Reshaping a helical minibinder against a bacterial globin

A tryptophan, with its broad indole ring, sits among leucines and acidic side chains on the surface of a globin domain-containing protein from Bacteroidota. This patch is the target site for a 66-residue minibinder made of two helices and a connecting loop. All structures and outcomes here are computed predictions about the interface, and none has been tested by experiment.

Target sequence: MTQKQITLVKSSWRLLRDLDQTQVGDLFYSKLFLDHPELRRMFPKEMSGQNQKLIATLHAMVTRLDDINHLQQELTDLAQRHVEYGVRPKHYQYVGAALLWTLESGLGDDWTPATAEAWTTCYQLISGTMIAAAEHTTND

Starting binder: DDEEEKEKLFEEVKREQTEKINKAMEEFRKKNRKSRGGFKEFYKEMKRRIEEAEEKLEKAKEELEK

Predicted complex (target, then binder):
């Protein structure tokens, strides 16, 4: 990611955080499960805790984009837990599509082409790191 | 076979509902909405449309299981 892209992600995330975070999280999971109903079995019936974890996790990652090496252990731990839940590389793509859709819905006119590219690059970096961490566990 | 045909119909309904929700997003975006302005109204209307889509998917799933 370029420094300009990091700035775009951080500034757009700040705008998103001015919105009702329960509604943002609800839209994300509603879209994810509409597009991929089979994923619902991987989540608890009560979703308020998952909404809070999603927002907290995204916030922690966005605030640390300047230092990806500092995130490495946290991303590895998260990826290993997802392997235990049965998460596959294709599921990261499904989550990414729902995330970008949700960001677009929340940001409206602030969802510029440059901002969309920055978030796509950000998510590809994070998901790529998590996929590699999961493969390290099975290959080593 | 009836089971394979029912599965194809379910997938078609799912694709149609996903496209409806994506088009609804495009409609709302064309209204030049700021991130703070109108999000509560957008959320309420989008959730209503998603719930309608989920109902259609549930009905299609019931037909698959018959």
């Amino acid at each position: 990611m370029t420094q300009k892209q990091i700035t775009l992600v951080k500034s757009s995330w700040r705008l998103l955080r001015d919105l009702d975070q329960t509604q943002v999280g609800d839209l994300f999971y509603s879209k994810l499960f509409l597009d991929h109903p089979e994923l619902r079995r991987m989540f608890p019936k009560e979703m308020s805790g998952q909404n809070q974890k999603l927002i907290a996790t995204l916030h922690a990652m966005v605030t640390r984009l300047d230092d990806i090496n500092h995130l490495q252990q946290e991303l590895t731990d998260l990826a290993q837990r997802h392997v235990e839940y049965g998460v596959r590389p294709k599921h990261y793509q499904y989550v990414g599509a729902a995330l970008l859709w949700t960001l677009e819905s929340g940001l409206g006119d602030d969802w510029t082409p440059a901002t969309a590219e920055a978030w796509t690059t950000c998510y590809q970096l994070i998901s790529g790191t998590m996929i590699a961490a999961a493969e390290h566990t099975t290959n080593d | 076979d009836d089971e394979e045909e029912k599965e194809k119909l379910f997938e078609e309904v799912k694709r149609e509902q996903t496209e409806k929700i994506n088009k609804a997003m495009e409609e709302f975006r064309k209204k030049n909405r700021k991130s703070r302005g109108g999000f509560k109204e957008f959320y309420k209307e989008m959730k209503r449309r998603i719930e309608e889509a989920e109902e259609k998917l549930e009905k299609a799933k019931e037909e698959l299981e018959k």

The binder's first helix lays Ile21 and Met25 against that tryptophan, target Trp101. Its second helix gathers Phe39, Phe42, Tyr43 and Met46 around target Leu27. Binder Arg29, Arg36 and Lys47 form salt bridges with target Glu104, Asp18 and Asp26, respectively. This sequence is the initial working design, and each variant is made from, and compared with, the working design of the moment. All substitutions are in the binder.

The first variant changes Arg29 to Leu, Arg36 to Lys and Gly38 to Ala, and the modelled interface holds about level. Leu29 still rests against target Glu104 but cannot form a salt bridge, while Lys36 lets go of target Asp18. Position 38 makes no lasting contact either way. The two salt bridges appear dispensable, but with nothing gained overall, the working design stays.

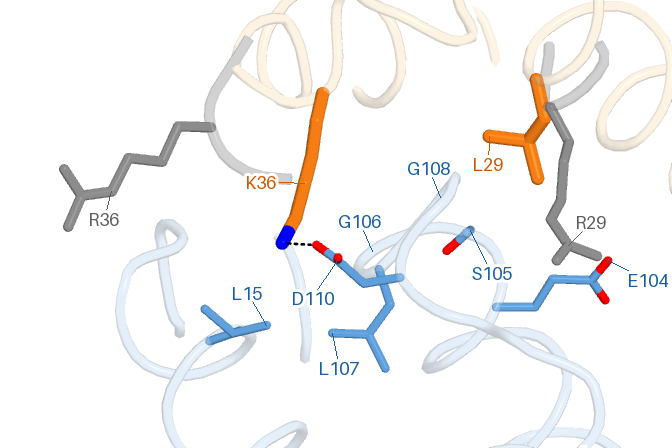
Arg36 to Lys and Arg29 to Leu near target Leu15, Glu104 and Asp110, with old side chains gray, new ones orange and target residues blue. Each close-up shows one of several predicted models, with close polar atoms joined by dashes; some don't hold up in repeat predictions, and the text doesn't count them.

With Asn32 to Gln, Phe39 to Lys and Leu57 to Ser, the modelled interface deteriorates sharply, and no reliable binding arrangement emerges. Phe39 ordinarily nestles among target Leu19, Val24, Leu27 and Gly106. Putting a charge in that greasy hollow is a likely cause, though shrinking Leu57, which lies against target Leu34, may contribute.

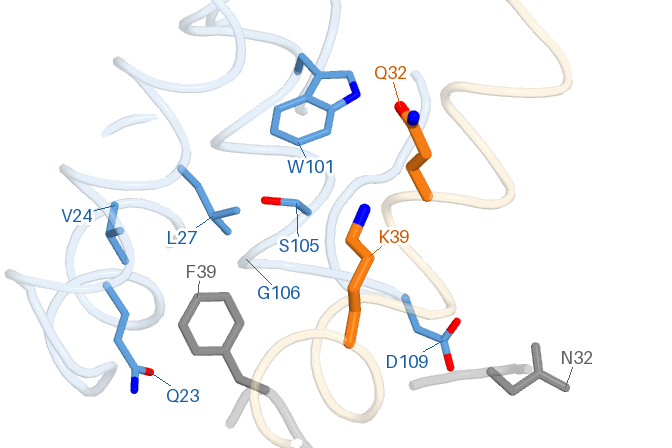
Phe39 to Lys and Asn32 to Gln, overlaid on the earlier pose, near target Val24, Leu27 and Asp109.

Combining Glu12 to Ala, Arg29 to Leu and Arg36 to Lys leaves the modelled interface much as it was. Position 12, on the first helix, has no steady partner on the target. The same two salt bridges disappear without evident cost, perhaps because surface charges are nearly as content in water.

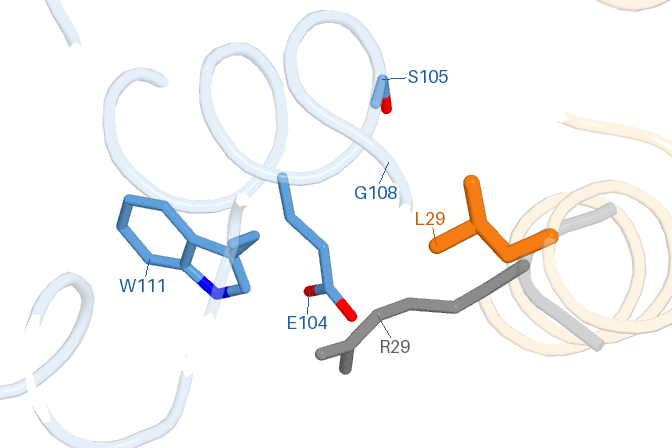
Arg29 to Leu beside target Glu104 and Trp111.

The modelled interface deteriorates in a variant carrying Ile21 to Leu, Phe42 to Tyr and Lys59 to Glu. Leu21 keeps its contact with target Trp101 but loses target Leu34. Tyr42 retains the ring's packing and adds a hydrogen bond to target Ser105, while position 59 stays out of contact. Several other contacts shift too, so an added hydrogen bond is no guarantee of a net gain.

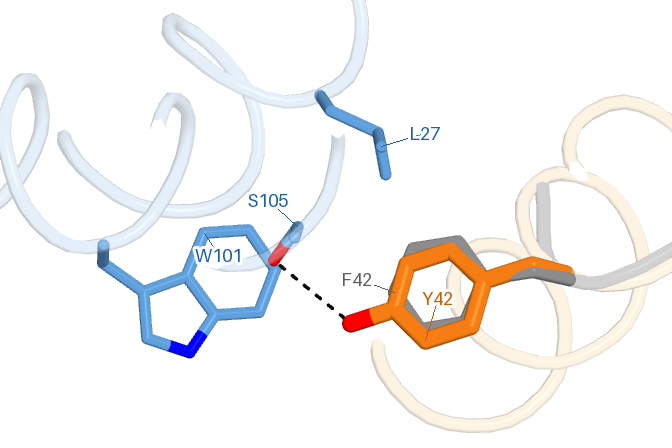
Phe42 to Tyr among target Leu27, Trp101 and Ser105.

Changing Thr18 to Val, Phe39 to Gly and Ala53 to Val makes the modelled interface deteriorate severely, and the binder cannot be placed with confidence. Glycine leaves nothing to fill the hollow that held Phe39. Valine also lacks the hydroxyl with which Thr18 bonds to target Asp35, and at position 53 it adds bulk beside target Leu34.

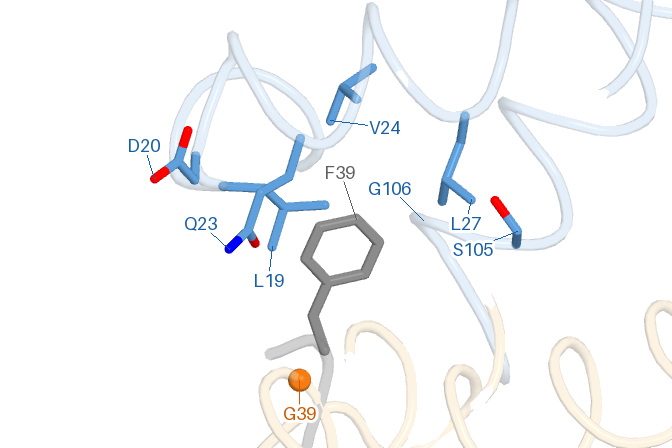
Phe39 to Gly, overlaid on the earlier pose, facing target Leu19, Val24 and Leu27.

After Arg29 to Leu, Ser35 to Lys and Ile50 to Leu, the modelled interface is essentially unchanged in quality. In the loop, Lys35 gives up serine's contacts with target Leu107 and Asp110. On the second helix, Leu50 meets target Ser30 just as isoleucine does. Both changes seem tolerated, but neither is kept.

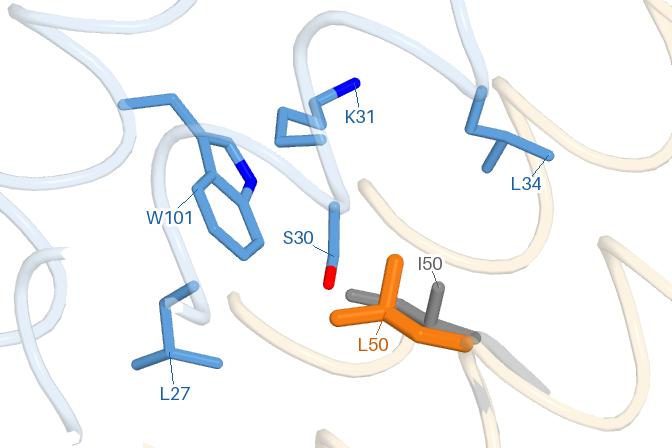
Ile50 to Leu near target Ser30 and Leu34.

Another variant takes Ile21 to Phe, Phe42 to Ala and Met46 to Val, and the modelled interface deteriorates greatly, leaving no trustworthy pose. The original residues together cover target Leu27, Leu34, Trp101 and Ser105. Shrinking two while enlarging the third plausibly spoils that fit, although their effects cannot be separated.

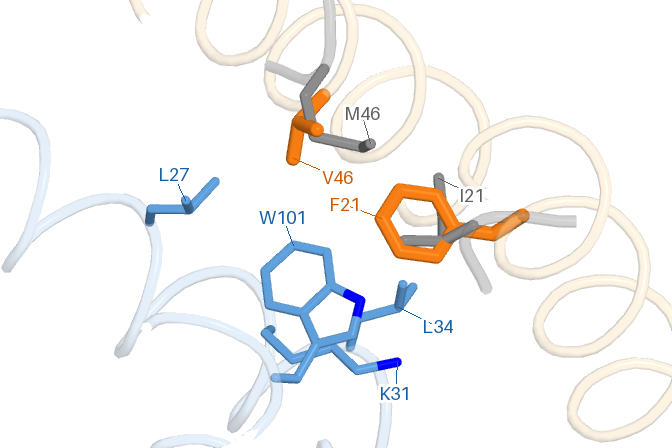
Ile21 to Phe and Met46 to Val around target Leu27, Leu34 and Trp101.

Met25 to Asn, Arg33 to Tyr and Leu57 to Glu together make little difference to the modelled interface. Asn25 adds hydrogen bonds to target Glu104, Ser105 and the backbone of Trp101, and Glu57 still leans on target Leu34. In the loop, however, Tyr33 loses a backbone hydrogen bond to target Asp109. Gains and losses may cancel.

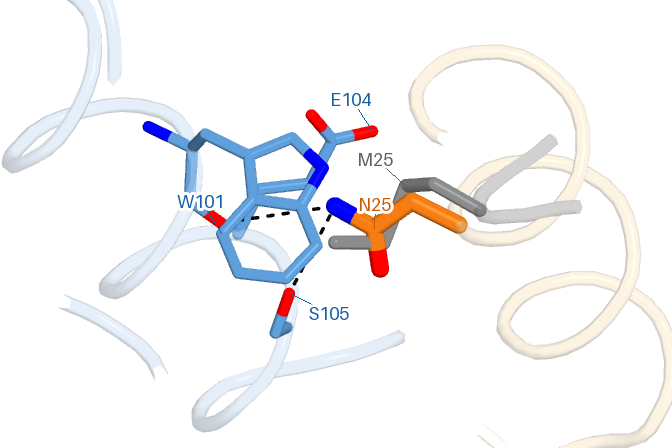
Met25 to Asn beside target Trp101, Glu104 and Ser105.

With Gln17 to Lys, Lys47 to Ser and Glu54 to Arg, the modelled interface deteriorates steeply. The short Ser47 loses both the salt bridge to target Asp26 and the hydrogen bond to target Ser30. Positions 17 and 54 only graze the target to begin with, which points to Lys47 as the main loss, though first-helix contacts with target Leu34, Asp35 and Pro37 also vanish.

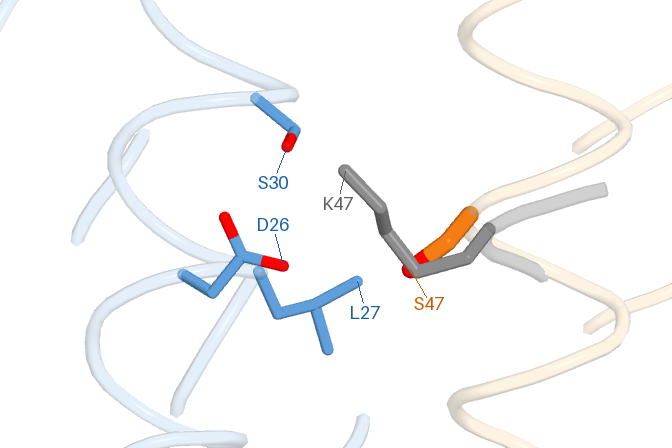
Lys47 to Ser opposite target Asp26, Leu27 and Ser30.

A variant with Lys34 to Tyr, Phe39 to Leu and Glu54 to Asp sees the modelled interface deteriorate drastically, with no dependable placement of the binder. Lys34 and Glu54 have only glancing contacts, so suspicion falls on position 39. Leucine is hydrophobic but may be too small to stand in for the ring.

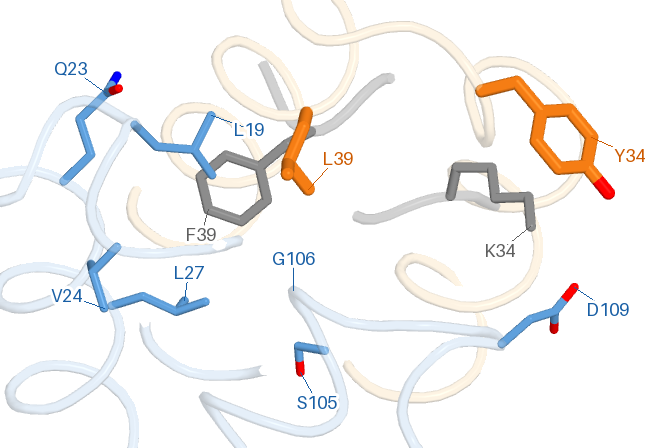
Phe39 to Leu and Lys34 to Tyr near target Leu19, Leu27 and Asp109.

When the substitutions are Lys8 to Arg, Thr18 to Ala and Met46 to Phe, the modelled interface improves. Phe46 keeps methionine's contacts with target Leu27 and Trp101 and extends to target Ser30, Lys31 and Leu34, suggesting that a broad, rigid ring fills this space more fully. Ala18 trades a hydrogen bond to target Asp35 for packing against target Leu34, and binder Asn22 picks up the freed aspartate. Arg8 makes no steady contact. Phe46 is the likeliest contributor, but it is not tested alone. All three substitutions enter the working design.

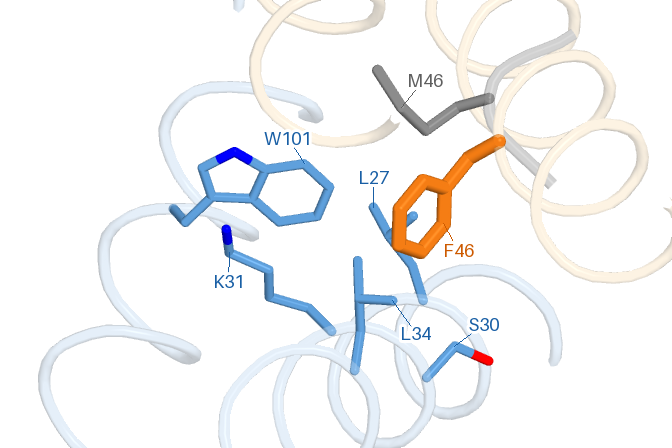
Met46 to Phe among target Leu27, Ser30, Lys31, Leu34 and Trp101.

On this background, Lys40 to Arg, Tyr43 to Asp and Lys47 to Glu cause the modelled interface to deteriorate sharply, and the pose becomes uncertain. Lys40 only brushes the target, but Tyr43 and Lys47 both bond to target Asp26. Two carboxylates in their place would be expected to repel it, and the tyrosine's cover over target Gln23 and Leu27 goes too.

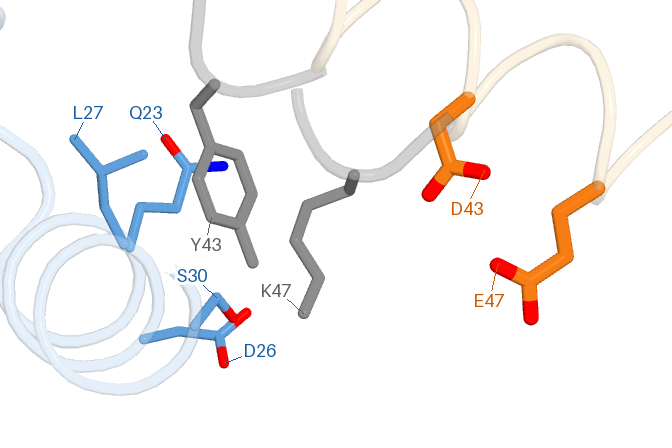
Tyr43 to Asp and Lys47 to Glu, overlaid on the earlier pose, near target Gln23, Asp26 and Leu27.

Arg33 to Lys, Phe39 to Leu and Lys47 to Arg come next, and the modelled interface deteriorates. Leu39 reaches target Leu19 and Gly106 but no longer target Gln23, Val24 or Leu27, again suggesting an underfilled hollow. Lys33 also loses the salt bridge that Arg33 makes with target Asp109 in the working design. Arg47 preserves the polar links to target Asp26 and Ser30.

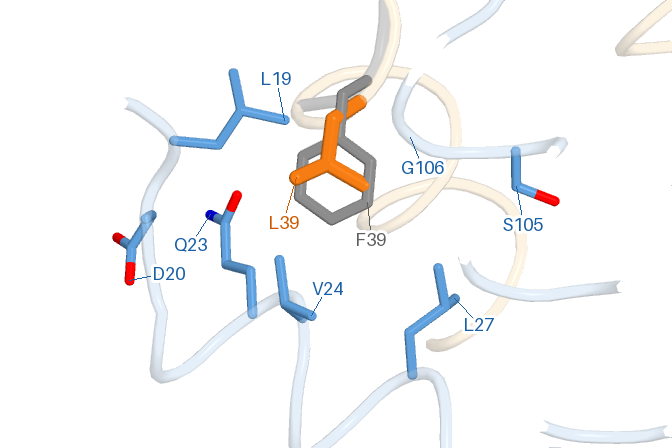
Phe39 to Leu facing target Leu19, Val24, Leu27 and Gly106.

Under Ala18 to Thr, Ile21 to Leu and Phe42 to Tyr, the modelled interface deteriorates severely. Positions 18 and 21 still touch target Leu34, while Tyr42 slips off target Leu27 and binder Arg36 off target Leu107. These modest changes do not explain so large a decline. Still, both variants pairing Leu21 with Tyr42 fare poorly.

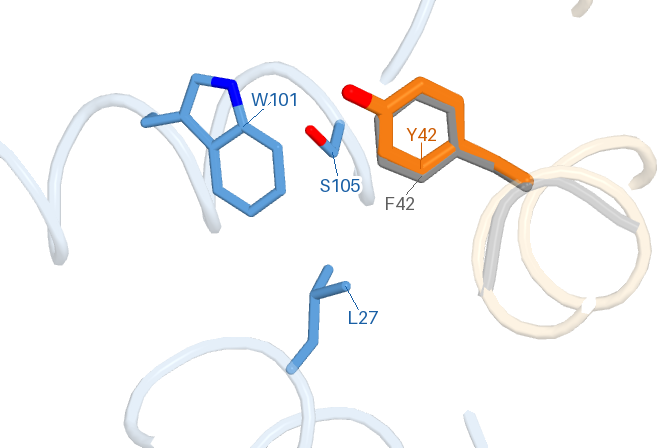
Phe42 to Tyr beside target Leu27, Trp101 and Ser105.

Introducing Asn22 to Trp, Lys34 to His and Lys47 to Ser makes the modelled interface deteriorate greatly. Trp22 spreads over target Lys31, Leu34, Asp35 and Trp101, and His34 keeps a backbone hydrogen bond with target Asp109. Ser47, however, loses hold of target Asp26 and Ser30. It appears in both this setback and an earlier one, which suggests that the long, positive side chain matters more than the added packing.

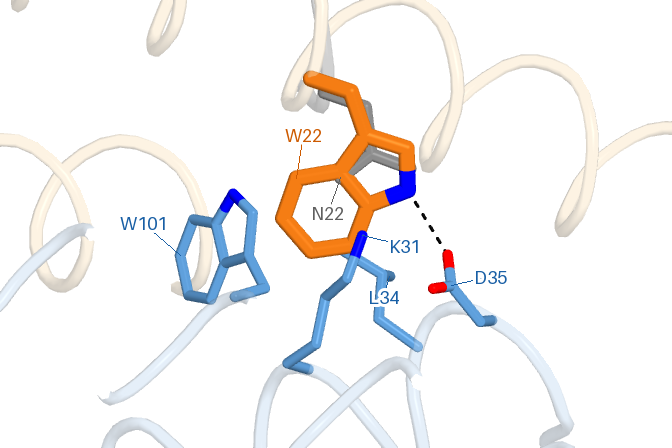
Asn22 to Trp near target Lys31, Leu34, Asp35 and Trp101.

With Lys14 to Gln, Arg29 to Tyr and Ala60 to Val, the modelled interface improves. Tyr29 gives up the salt bridge but lies across target Glu104, Ser105 and Gly108, hydrogen bonding to the backbone of target Glu104 and Gly108. A ring with a polar tip may suit this helix end better than leucine, which offers packing alone. Gln14 settles against target Pro37 and may share the credit, while Val60 has no steady contact. All three are kept.

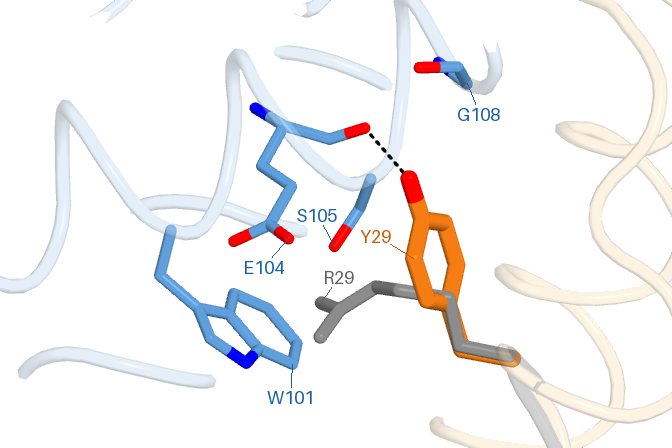
Arg29 to Tyr beside target Glu104, Ser105 and Gly108.

The best design overall carries Arg8, Gln14, Ala18, Tyr29, Phe46 and Val60, and its confidently modelled interface improves on the start.

Final binder: DDEEEKERLFEEVQREQAEKINKAMEEFYKKNRKSRGGFKEFYKEFKRRIEEAEEKLEKVKEELEK

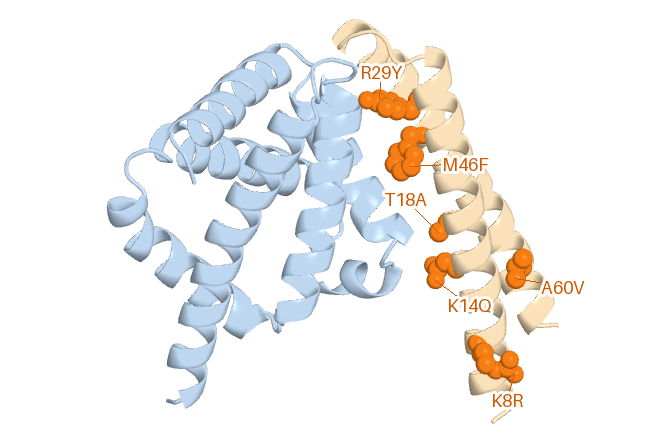
The whole final complex, with the target pale blue, the binder pale orange and side chains that differ from the start as orange spheres.

For this target, the predictions favor an aromatic core on the binder's second helix: Phe39 in the hollow by target Leu19 and Val24, Phe42 and Phe46 spanning target Leu27 and Trp101, and Tyr43 joining a positive Lys47 at target Asp26. On the first helix, they favor Ala18 and Ile21 against target Leu34, Asn22 bonding to target Lys31 and Asp35, and Gln14 and Tyr29 at either end of the site. Because the substitutions come in groups, these individual roles are inferences.

The original salt bridges at binder positions 29 and 36 appear optional. The predictions weigh against a smaller or charged residue at 39, trimming 42 and 46 together, pairing Leu21 with Tyr42, shortening Lys47 to serine, and setting acidic side chains opposite target Asp26.